Mutating a minibinder against a cystatin domain-containing protein

Target, a cystatin domain-containing protein: MGKEYRVVFVLFLALALRIAEAEKPLVGGTESISVDDSKVKKLAESVMKKINEELTGERALILVEIEEATSKIVSGTSYFLRLKVGESNCLKQELSQNCRVDESRPHKACHADIWERLWLKITEIKYSCDK

Starting binder: SFERILAELKRRIAGALDEEKRIFRRDFEEAKRSGDPRRVQEAYDRLKRRLNAKILRALEEIAPGFRPSPAQRQAIYRVRNQAIQRIEREVFQ

The predicted pose of the binder on its target:
């Protein structure tokens, strides 16, 4: 009798604990996204376009690596990208797929916040690059 | 295996999308008419809460006693977030 009562009691406690944990809201916190994700790559391209349009300098900057990507669902989706960026062997007006990173120059770390609100047809990009 | 759990979870959430889309569209349209951005956030919070509850109930049915690791928990959150993003694309096309 004690054995069967203990098994029933343990199963009841396990269910109660799962119900309590199940009632915790899944936090709408930051989610890690694969840097190889097609959406992440498209966002990085948009960030690089904005960087090349706005930062001063004659040489086009190209993406060396997407180091990290995360997102958060709020009103719409906010994405955070951490990018490694390098100067290329091309002038900005000559940027093409044939351009390569000039490895004799240091890479820059850049961070970008992207906010997509589809009902507004607006994608806001804010970025900051070191150095 | 966790891959089987995740695949079944995705199927169950996909089966709920039409209903969740209708509710979210209604809540969002009411929020837009109000002009109050807090009501837009409330529409999103309600959608998240309903999907969270559906996910937790589905996991209990699929794999009673399952305790996801941090990486597995992140994969489950991604299922929810992908569902929300699909609803957004269909509502805001």
């Amino acid at each position: 009798m004690g054995k069967e009562y203990r098994v029933v009691f343990v199963l009841f406690l396990a269910l109660a604990l799962r119900i309590a944990e199940a009632e915790k809201p899944l936090v709408g916190g930051t989610e890690s996204i694969s840097v190889d994700d097609s959406k992440v790559k498209k966002l990085a391209e948009s960030v690089m376009k904005k960087i090349n349009e706005e930062l001063t300098g004659e040489r086009a900057l190209i993406l060396v690596e997407i180091e990290e990507a995360t997102s958060k669902i709020v009103s719409g989706t906010s994405y955070f990208l951490r990018l490694k960026v390098g100067e290329s062997n091309c002038l900005k007006q000559e940027l093409s797929q044939n351009c390569r990173v000039d490895e004799s120059r240091p890479h820059k770390a850049c961070h970008a916040d992207i906010w997509e609100r589809l009902w507004l047809k607006i994608t806001e990009i804010k970025y900051s690059c070191d150095k | 295996s966790f891959e089987r759990i995740l695949a079944e979870l995705k199927r169950r959430i996909a089966g709920a999308l039409d209903e969740e889309k209708r509710i979210f569209r209604r809540d969002f349209e009411e929020a837009k008419r109000s002009g109050d951005p807090r009501r837009v956030q409330e529409a999103y919070d309600r959608l998240k809460r309903r999907l969270n509850a559906k996910i937790l109930r589905a996991l209990e049915e699929i794999a009673p006693g399952f305790r996801p690791s941090p990486a597995q928990r992140q994969a489950i959150y991604r299922v929810r977030n992908q569902a929300i993003q699909r609803i957004e694309r269909e509502v805001f096309q």

All structures and binding effects here come from computation rather than measurement.

Mutant 1. Are V40I and N52E together expected to increase the affinity of the starting binder for the target? Result: Yes, an increase is expected. Both positions lie in the binder's second helix and keep their partners: Ile40 rests against target Trp119 as Val40 did, and Glu52 lies against target Leu26 as Asn52 did. The longer side chains may cover these hydrophobic residues more fully, but neither mutation can be credited alone. Both are carried forward in the baseline, the best design so far, on which each new mutant is built.

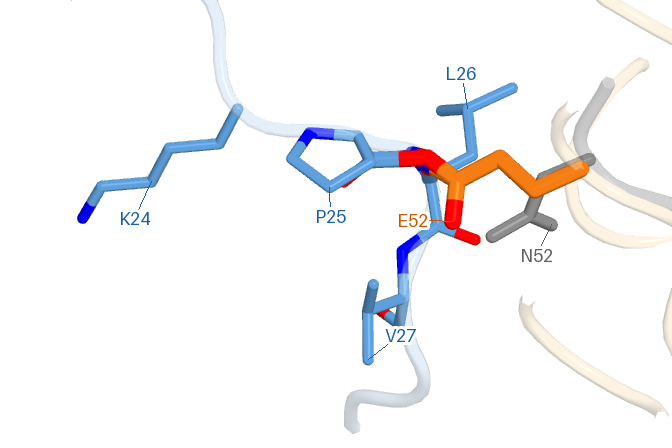
N52E beside target Lys24 to Val27, with the old side chain gray, the new one orange and the target's residues blue. Here and below, any dashes link polar atoms that lie close in one sampled model; the discussion ignores those that don't recur across predictions.

Mutant 2. Are I84V and F92L together predicted to weaken binding? Result: Yes, severely. In the baseline, Ile84 in the binder's third helix meets target Ile73, while Phe92 in its terminal loop lies against target Leu118 and Trp119. The mutant cannot be placed reliably on the target. Both replacements are smaller and may leave hydrophobic contacts underfilled, though either could be responsible. The baseline stays.

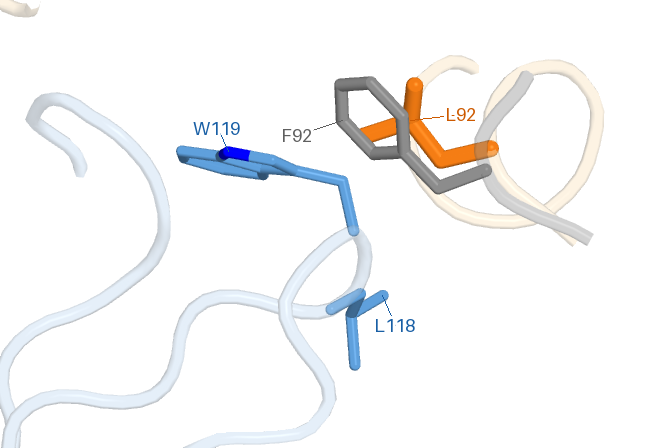
F92L with target Leu118 and Trp119.

Mutant 3. How should I76F rank against the baseline in predicted binding? Result: About level with it. Neither isoleucine nor phenylalanine at this third-helix position keeps a steady contact with the target, so the ring appears to add bulk without adding interface. It is not kept.

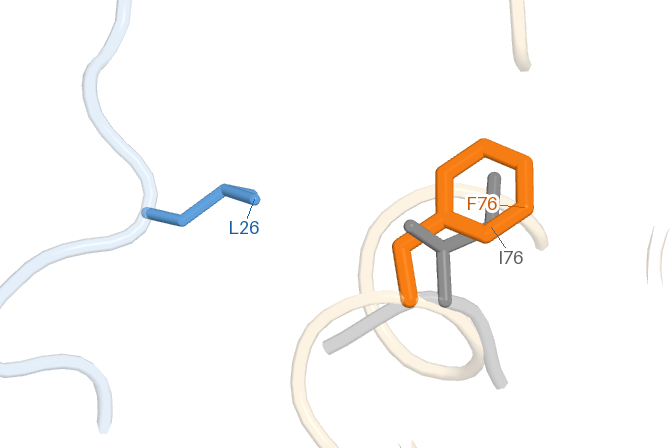
I76F with target Leu26.

Mutant 4. Do R80N and F92K together sacrifice predicted binding strength? Result: Yes, a great deal of it. Binder Arg80, in the third helix, only grazes target Leu26, whereas Phe92 sits against target Leu118 and Trp119. No dependable binding geometry emerges for the mutant. A charged lysine is a poor chemical match for those two hydrophobic residues, which makes F92K the likelier cause, although R80N cannot be excluded. Both are dropped.

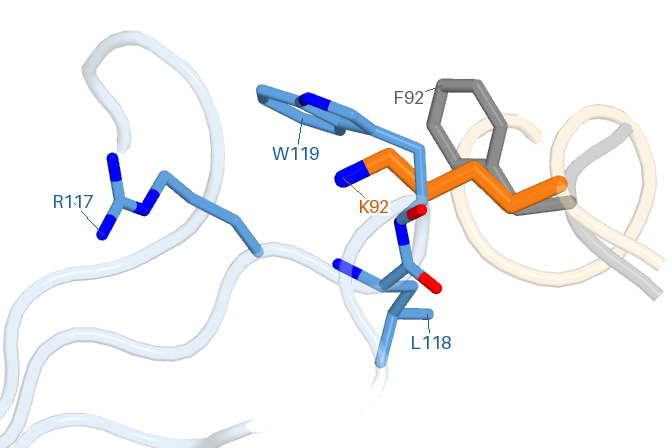
F92K near target Arg117, Leu118 and Trp119, with the mutant laid onto the baseline's pose.

Mutant 5. Do F28Y and R78Q together compromise binding in the model? Result: Yes, modelled binding is badly compromised. Phe28, in the binder's first helix, contacts target Trp119, and Arg78, in the third, lies along target Glu31 and forms a salt bridge with it. The mutant's position on the target is uncertain. Tyrosine brings a hydroxyl to a hydrophobic contact and glutamine removes the bridge's positive charge, so either could account for the loss. Neither is kept.

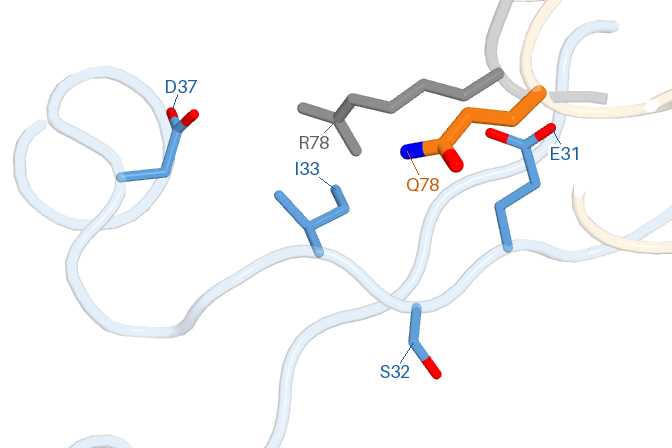
R78Q with target Glu31, Ser32, Ile33 and Asp37.

Mutant 6. What does I84Y do to predicted affinity for the target? Result: It reduces it sharply. Binder Ile84 nestles against Ile73 on a target strand, and with tyrosine there the model finds no convincing complex. The long, rigid ring may not fit the space. Together with mutant 2, this suggests a site sensitive to size, though only tyrosine is tested alone. Ile84 stays.

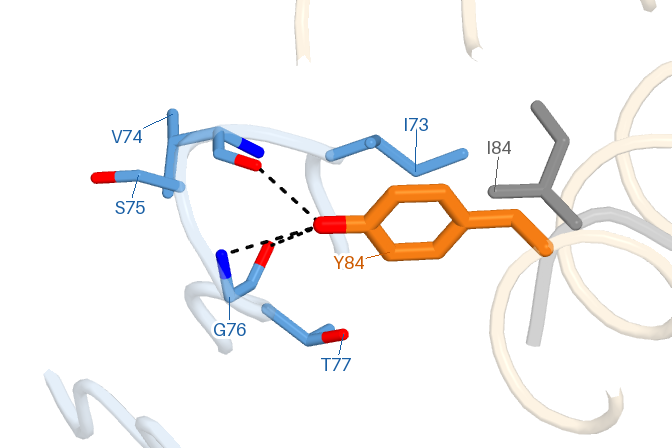
I84Y beside target Ile73 to Thr77.

Mutant 7. Is F92Y expected to increase the binder's affinity? Result: No; a large decrease is expected. The only addition is a hydroxyl on the ring that meets target Leu118 and Trp119, yet the binder no longer docks reliably. The site seems to demand both the shape and the nonpolar character of phenylalanine, a reading that also fits the leucine and lysine mutants. Phe92 stays.

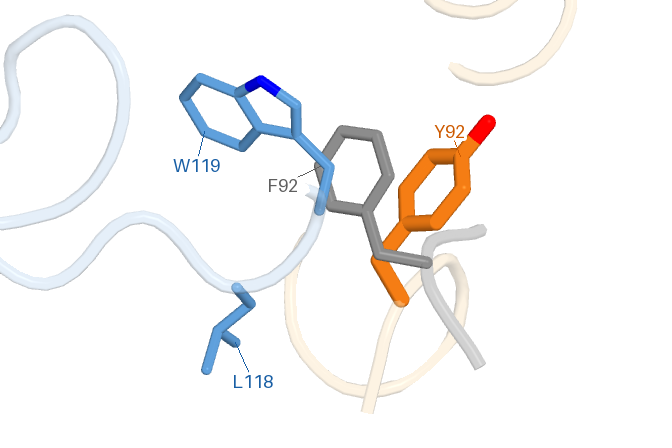
F92Y with target Leu118 and Trp119.

Mutant 8. Is E88L predicted to weaken binding? Result: Yes, greatly. Glu88, in the binder's third helix, only brushes target Gly76, Thr77 and Leu118, but the leucine mutant has no trustworthy placement. Such light contacts do not explain so large a loss. The baseline is unchanged.

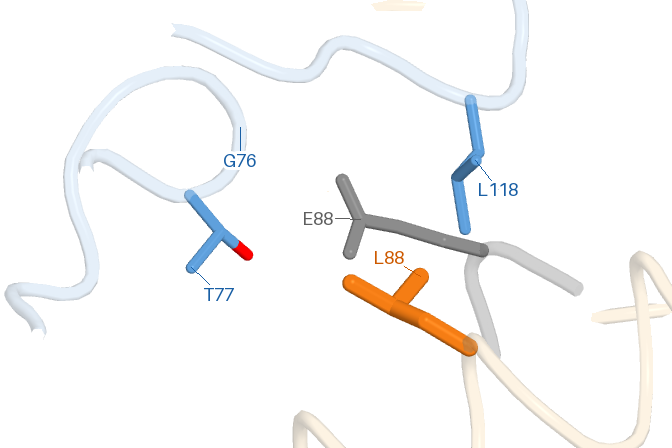
E88L with target Gly76, Thr77 and Leu118.

Mutant 9. How should the mutant carrying Y44A and F92V rank in predicted binding? Result: Far below the baseline. Tyr44, in the binder's second helix, spreads across target Ile73, Val74, Ser75, Gly76 and Trp119 and hydrogen-bonds to the Gly76 backbone. Alanine can reproduce little of this, and valine removes the ring that Phe92 sets against target Leu118 and Trp119. The complex becomes uncertain, but since Phe92 is sensitive by itself, the cost of losing Tyr44 cannot be separated out. Both mutations are discarded.

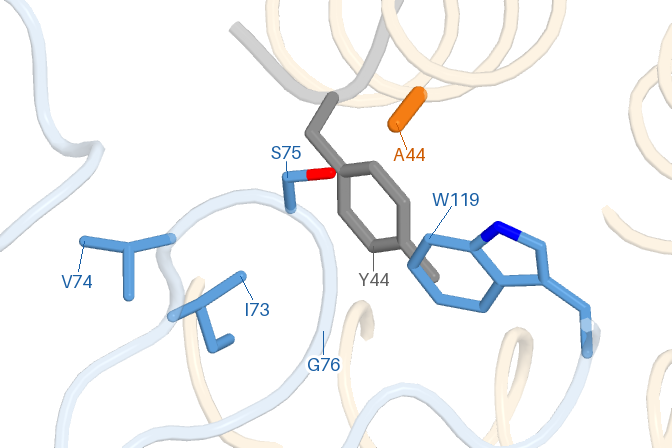
Y44A with target Ile73 to Gly76 and Trp119.

Mutant 10. Does Y77K sacrifice predicted binding strength? Result: No, it is roughly preserved. Tyr77, in the binder's third helix, lies over target Leu26, Gly28 and Gly29 and hydrogen-bonds to the Gly29 backbone. Lysine gives up these contacts but bonds to the backbone of target Gly28 and Thr30. A glycine-rich loop exposes backbone groups readily, and the new bonds may offset the lost packing. With no gain, the mutation is not adopted.

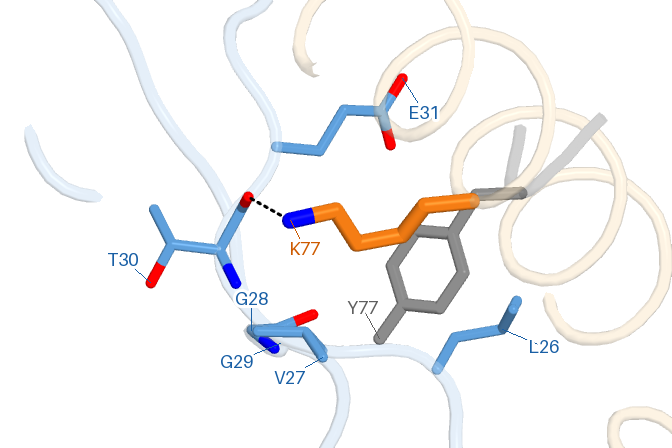
Y77K along the target loop from Leu26 to Glu31.

Mutant 11. Does E88F compromise binding in the model? Result: Yes, modelled binding suffers heavily. Binder Glu88 makes only glancing contact with target Gly76, Thr77 and Leu118, and phenylalanine, like leucine, leaves the docking unresolved. The contacts again offer no explanation, though the two mutants suggest that a bulky hydrophobic side chain is unwelcome here. Glu88 stays.

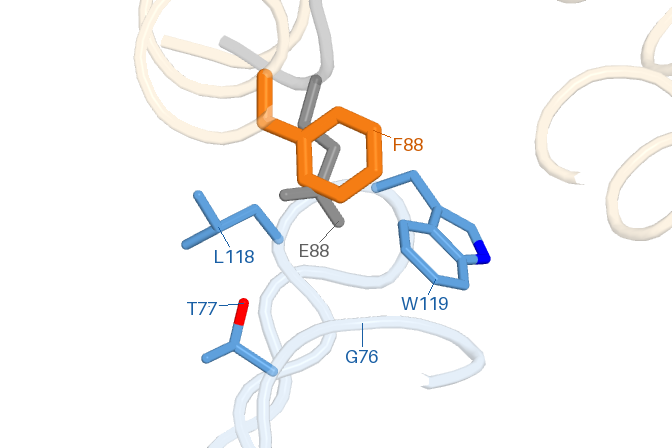
E88F with target Gly76, Thr77, Leu118 and Trp119.

Mutant 12. What does K48I do to predicted affinity? Result: It reduces it greatly. Lys48, in the binder's second helix, leans on target Ile73 and hydrogen-bonds to its backbone. With isoleucine, no reliable complex is found. Its shorter, branched side chain cannot donate that bond, which is a plausible cause. The mutation is dropped.

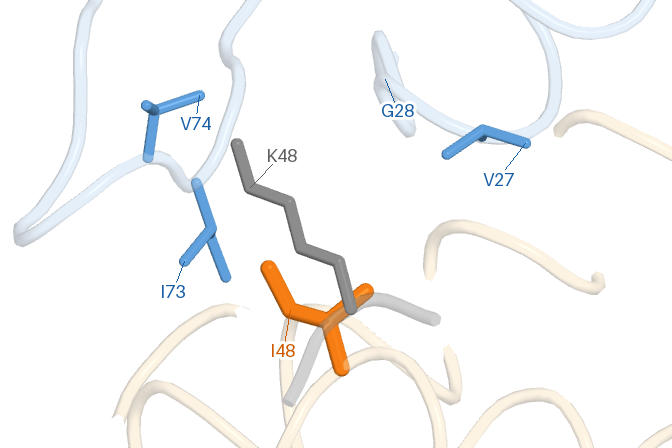
K48I with target Val27, Gly28, Ile73 and Val74.

Mutant 13. Is Q74G expected to increase affinity? Result: No; essentially no change is expected. Gln74, in the binder's third helix, just skims target Glu31 and Ser32, and glycine makes no lasting contact. Elsewhere, binder Leu56 picks up target Glu23. The glutamine appears to contribute little in this baseline, which is retained.

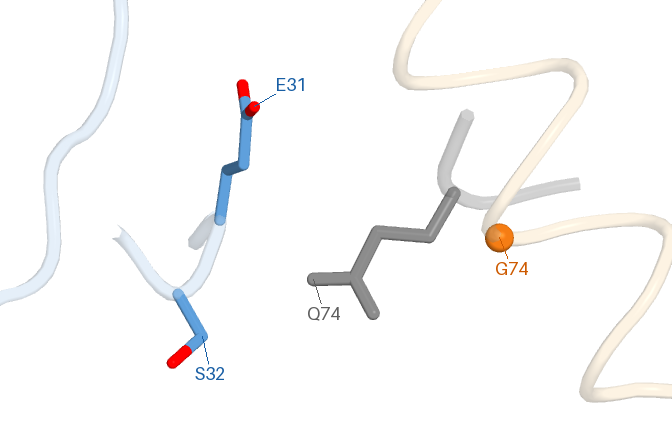
Q74G with target Glu31 and Ser32.

Mutant 14. Are E52T and N81Q together predicted to weaken binding? Result: Yes, they are. Binder position 52 switches its contact from target Leu26 to Glu23. In the third helix, Gln81 still touches target Ile73 but lacks Asn81's hydrogen bond to target Glu31. Binder Arg80 gains contact with Leu26, while binder Gln41 loses its bond to target Ser75 and binder Lys48 its packing against Ile73. The altered side-chain lengths may shift the fit across the interface, but the blame cannot be divided. Neither mutation is kept.

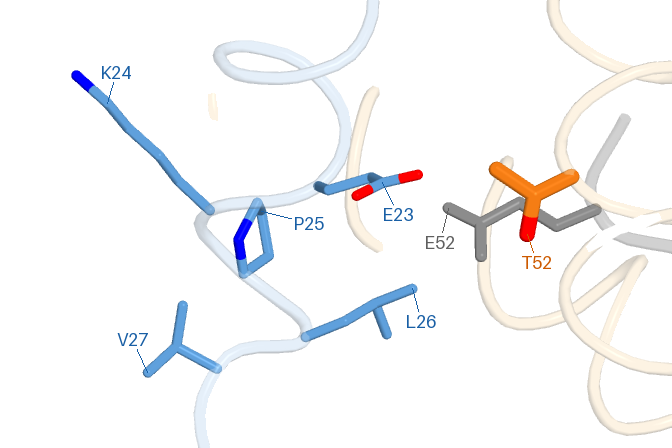
E52T beside target Glu23 to Val27.

Mutant 15. How should K48T rank against the baseline in predicted binding? Result: Below it. Threonine loses both of the lysine's interactions with target Ile73 and only grazes target Gly28, while binder Tyr44 loses touch with target Val74. Threonine is polar but short, so this mutant and K48I together suggest that the position needs a donor long enough to reach the Ile73 backbone. Lys48 stays.

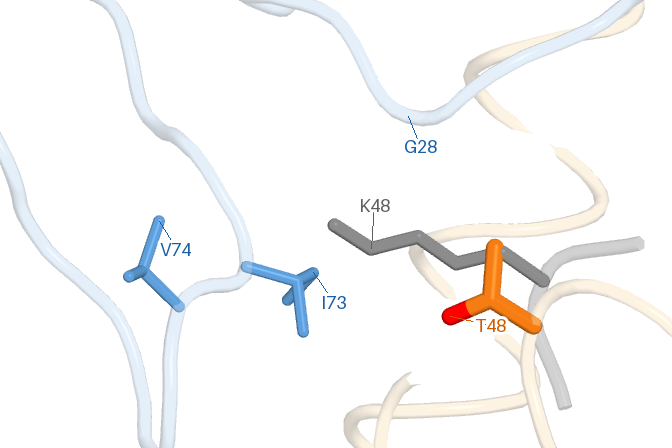
K48T with target Gly28, Ile73 and Val74.

Mutant 16. Do R78E and R89A together sacrifice predicted binding strength? Result: Yes, and the loss is large. Both lie in the binder's third helix, where Arg78 forms a salt bridge with target Glu31 and Arg89 has only a faint contact with target Leu118. The mutant cannot be positioned with confidence. Repulsion between the new glutamate and Glu31 is a likely cause, consistent with mutant 5, though Arg78 is not changed alone in either. The baseline stands.

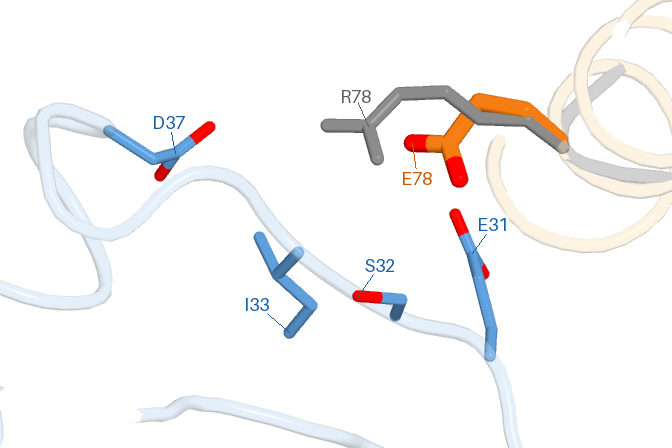
R78E near target Glu31, Ser32, Ile33 and Asp37, with the mutant laid onto the baseline's pose.

Mutant 17. Does Q82R compromise binding in the model? Result: It doesn't; it strengthens modelled binding. Gln82, one turn beyond Arg78 in the binder's third helix, has no stable contact with the target. Arginine reaches target Glu31 and forms a salt bridge, so its extra length and positive charge probably explain the gain. Q82R joins the baseline.

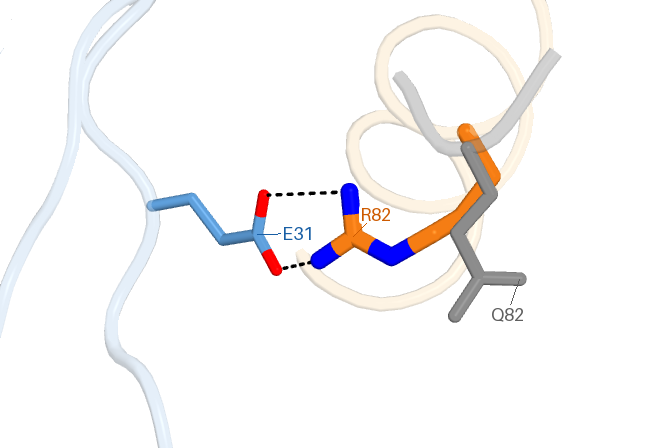
Q82R with target Glu31.

Mutant 18. What does Y77L do to predicted affinity? Result: It raises it. In the current baseline, binder Tyr77 lies against target Leu26 and Val27. Leucine keeps Leu26 and trades Val27 for Gly29, Thr30 and Glu31. Binder Pro68 now meets target Pro25, and binder Gln74 touches Glu31 and bonds to the Thr30 backbone. Binder Lys48 loses its packing against target Ile73. A compact hydrophobic side chain may let the loop settle closer while preserving the Leu26 contact that Y77K gives up. Y77L is carried forward.

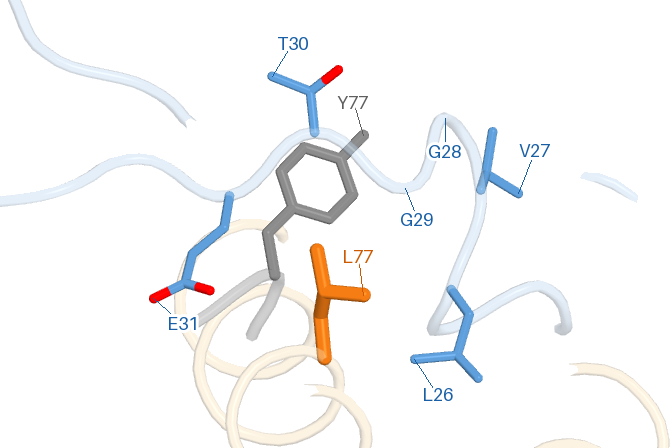
Y77L along the target loop from Leu26 to Glu31.

The best design overall is mutant 18, which carries V40I, N52E, Y77L and Q82R. It is predicted to bind far better than the starting binder, and its modelled interface is confident.

Final binder: SFERILAELKRRIAGALDEEKRIFRRDFEEAKRSGDPRRIQEAYDRLKRRLEAKILRALEEIAPGFRPSPAQRQAILRVRNRAIQRIEREVFQ

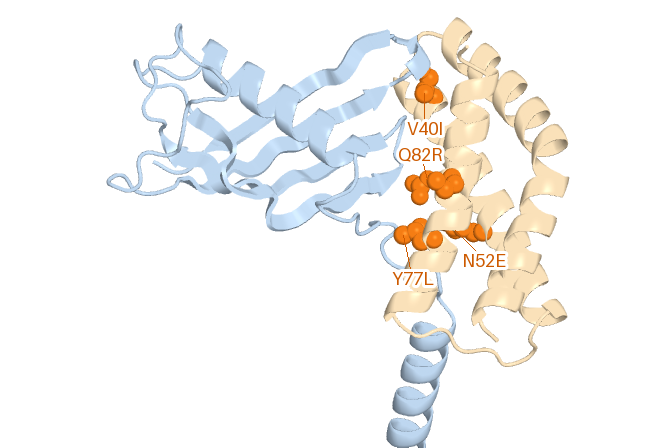
The whole final complex, with the target pale blue, the binder pale orange and the side chains that differ from the start as orange spheres.

The predictions favor a binder that covers three parts of this target. Around target Leu118 and Trp119, they favor hydrophobic side chains: binder Phe28, Ile40 and especially Phe92, where even an added hydroxyl is costly. Along target Ile73 to Gly76, they favor isoleucine at binder position 84 and a long hydrogen-bond donor such as Lys48. Binder Tyr44 bridges these two regions and Gln41 bonds to target Ser75, though neither is tested alone.

On the target loop from Pro25 to Ser32, the predictions favor a compact hydrophobic Leu77, with binder Glu52 also against target Leu26. Target Glu31 is best met by positive charge from binder Arg78 and Arg82 and a hydrogen bond from Asn81. The predictions disfavor replacing Phe92, enlarging position 84 to tyrosine, shortening Lys48 and putting bulky hydrophobic residues at position 88. On evidence from paired mutations only, they also disfavor removing or reversing the charge of Arg78.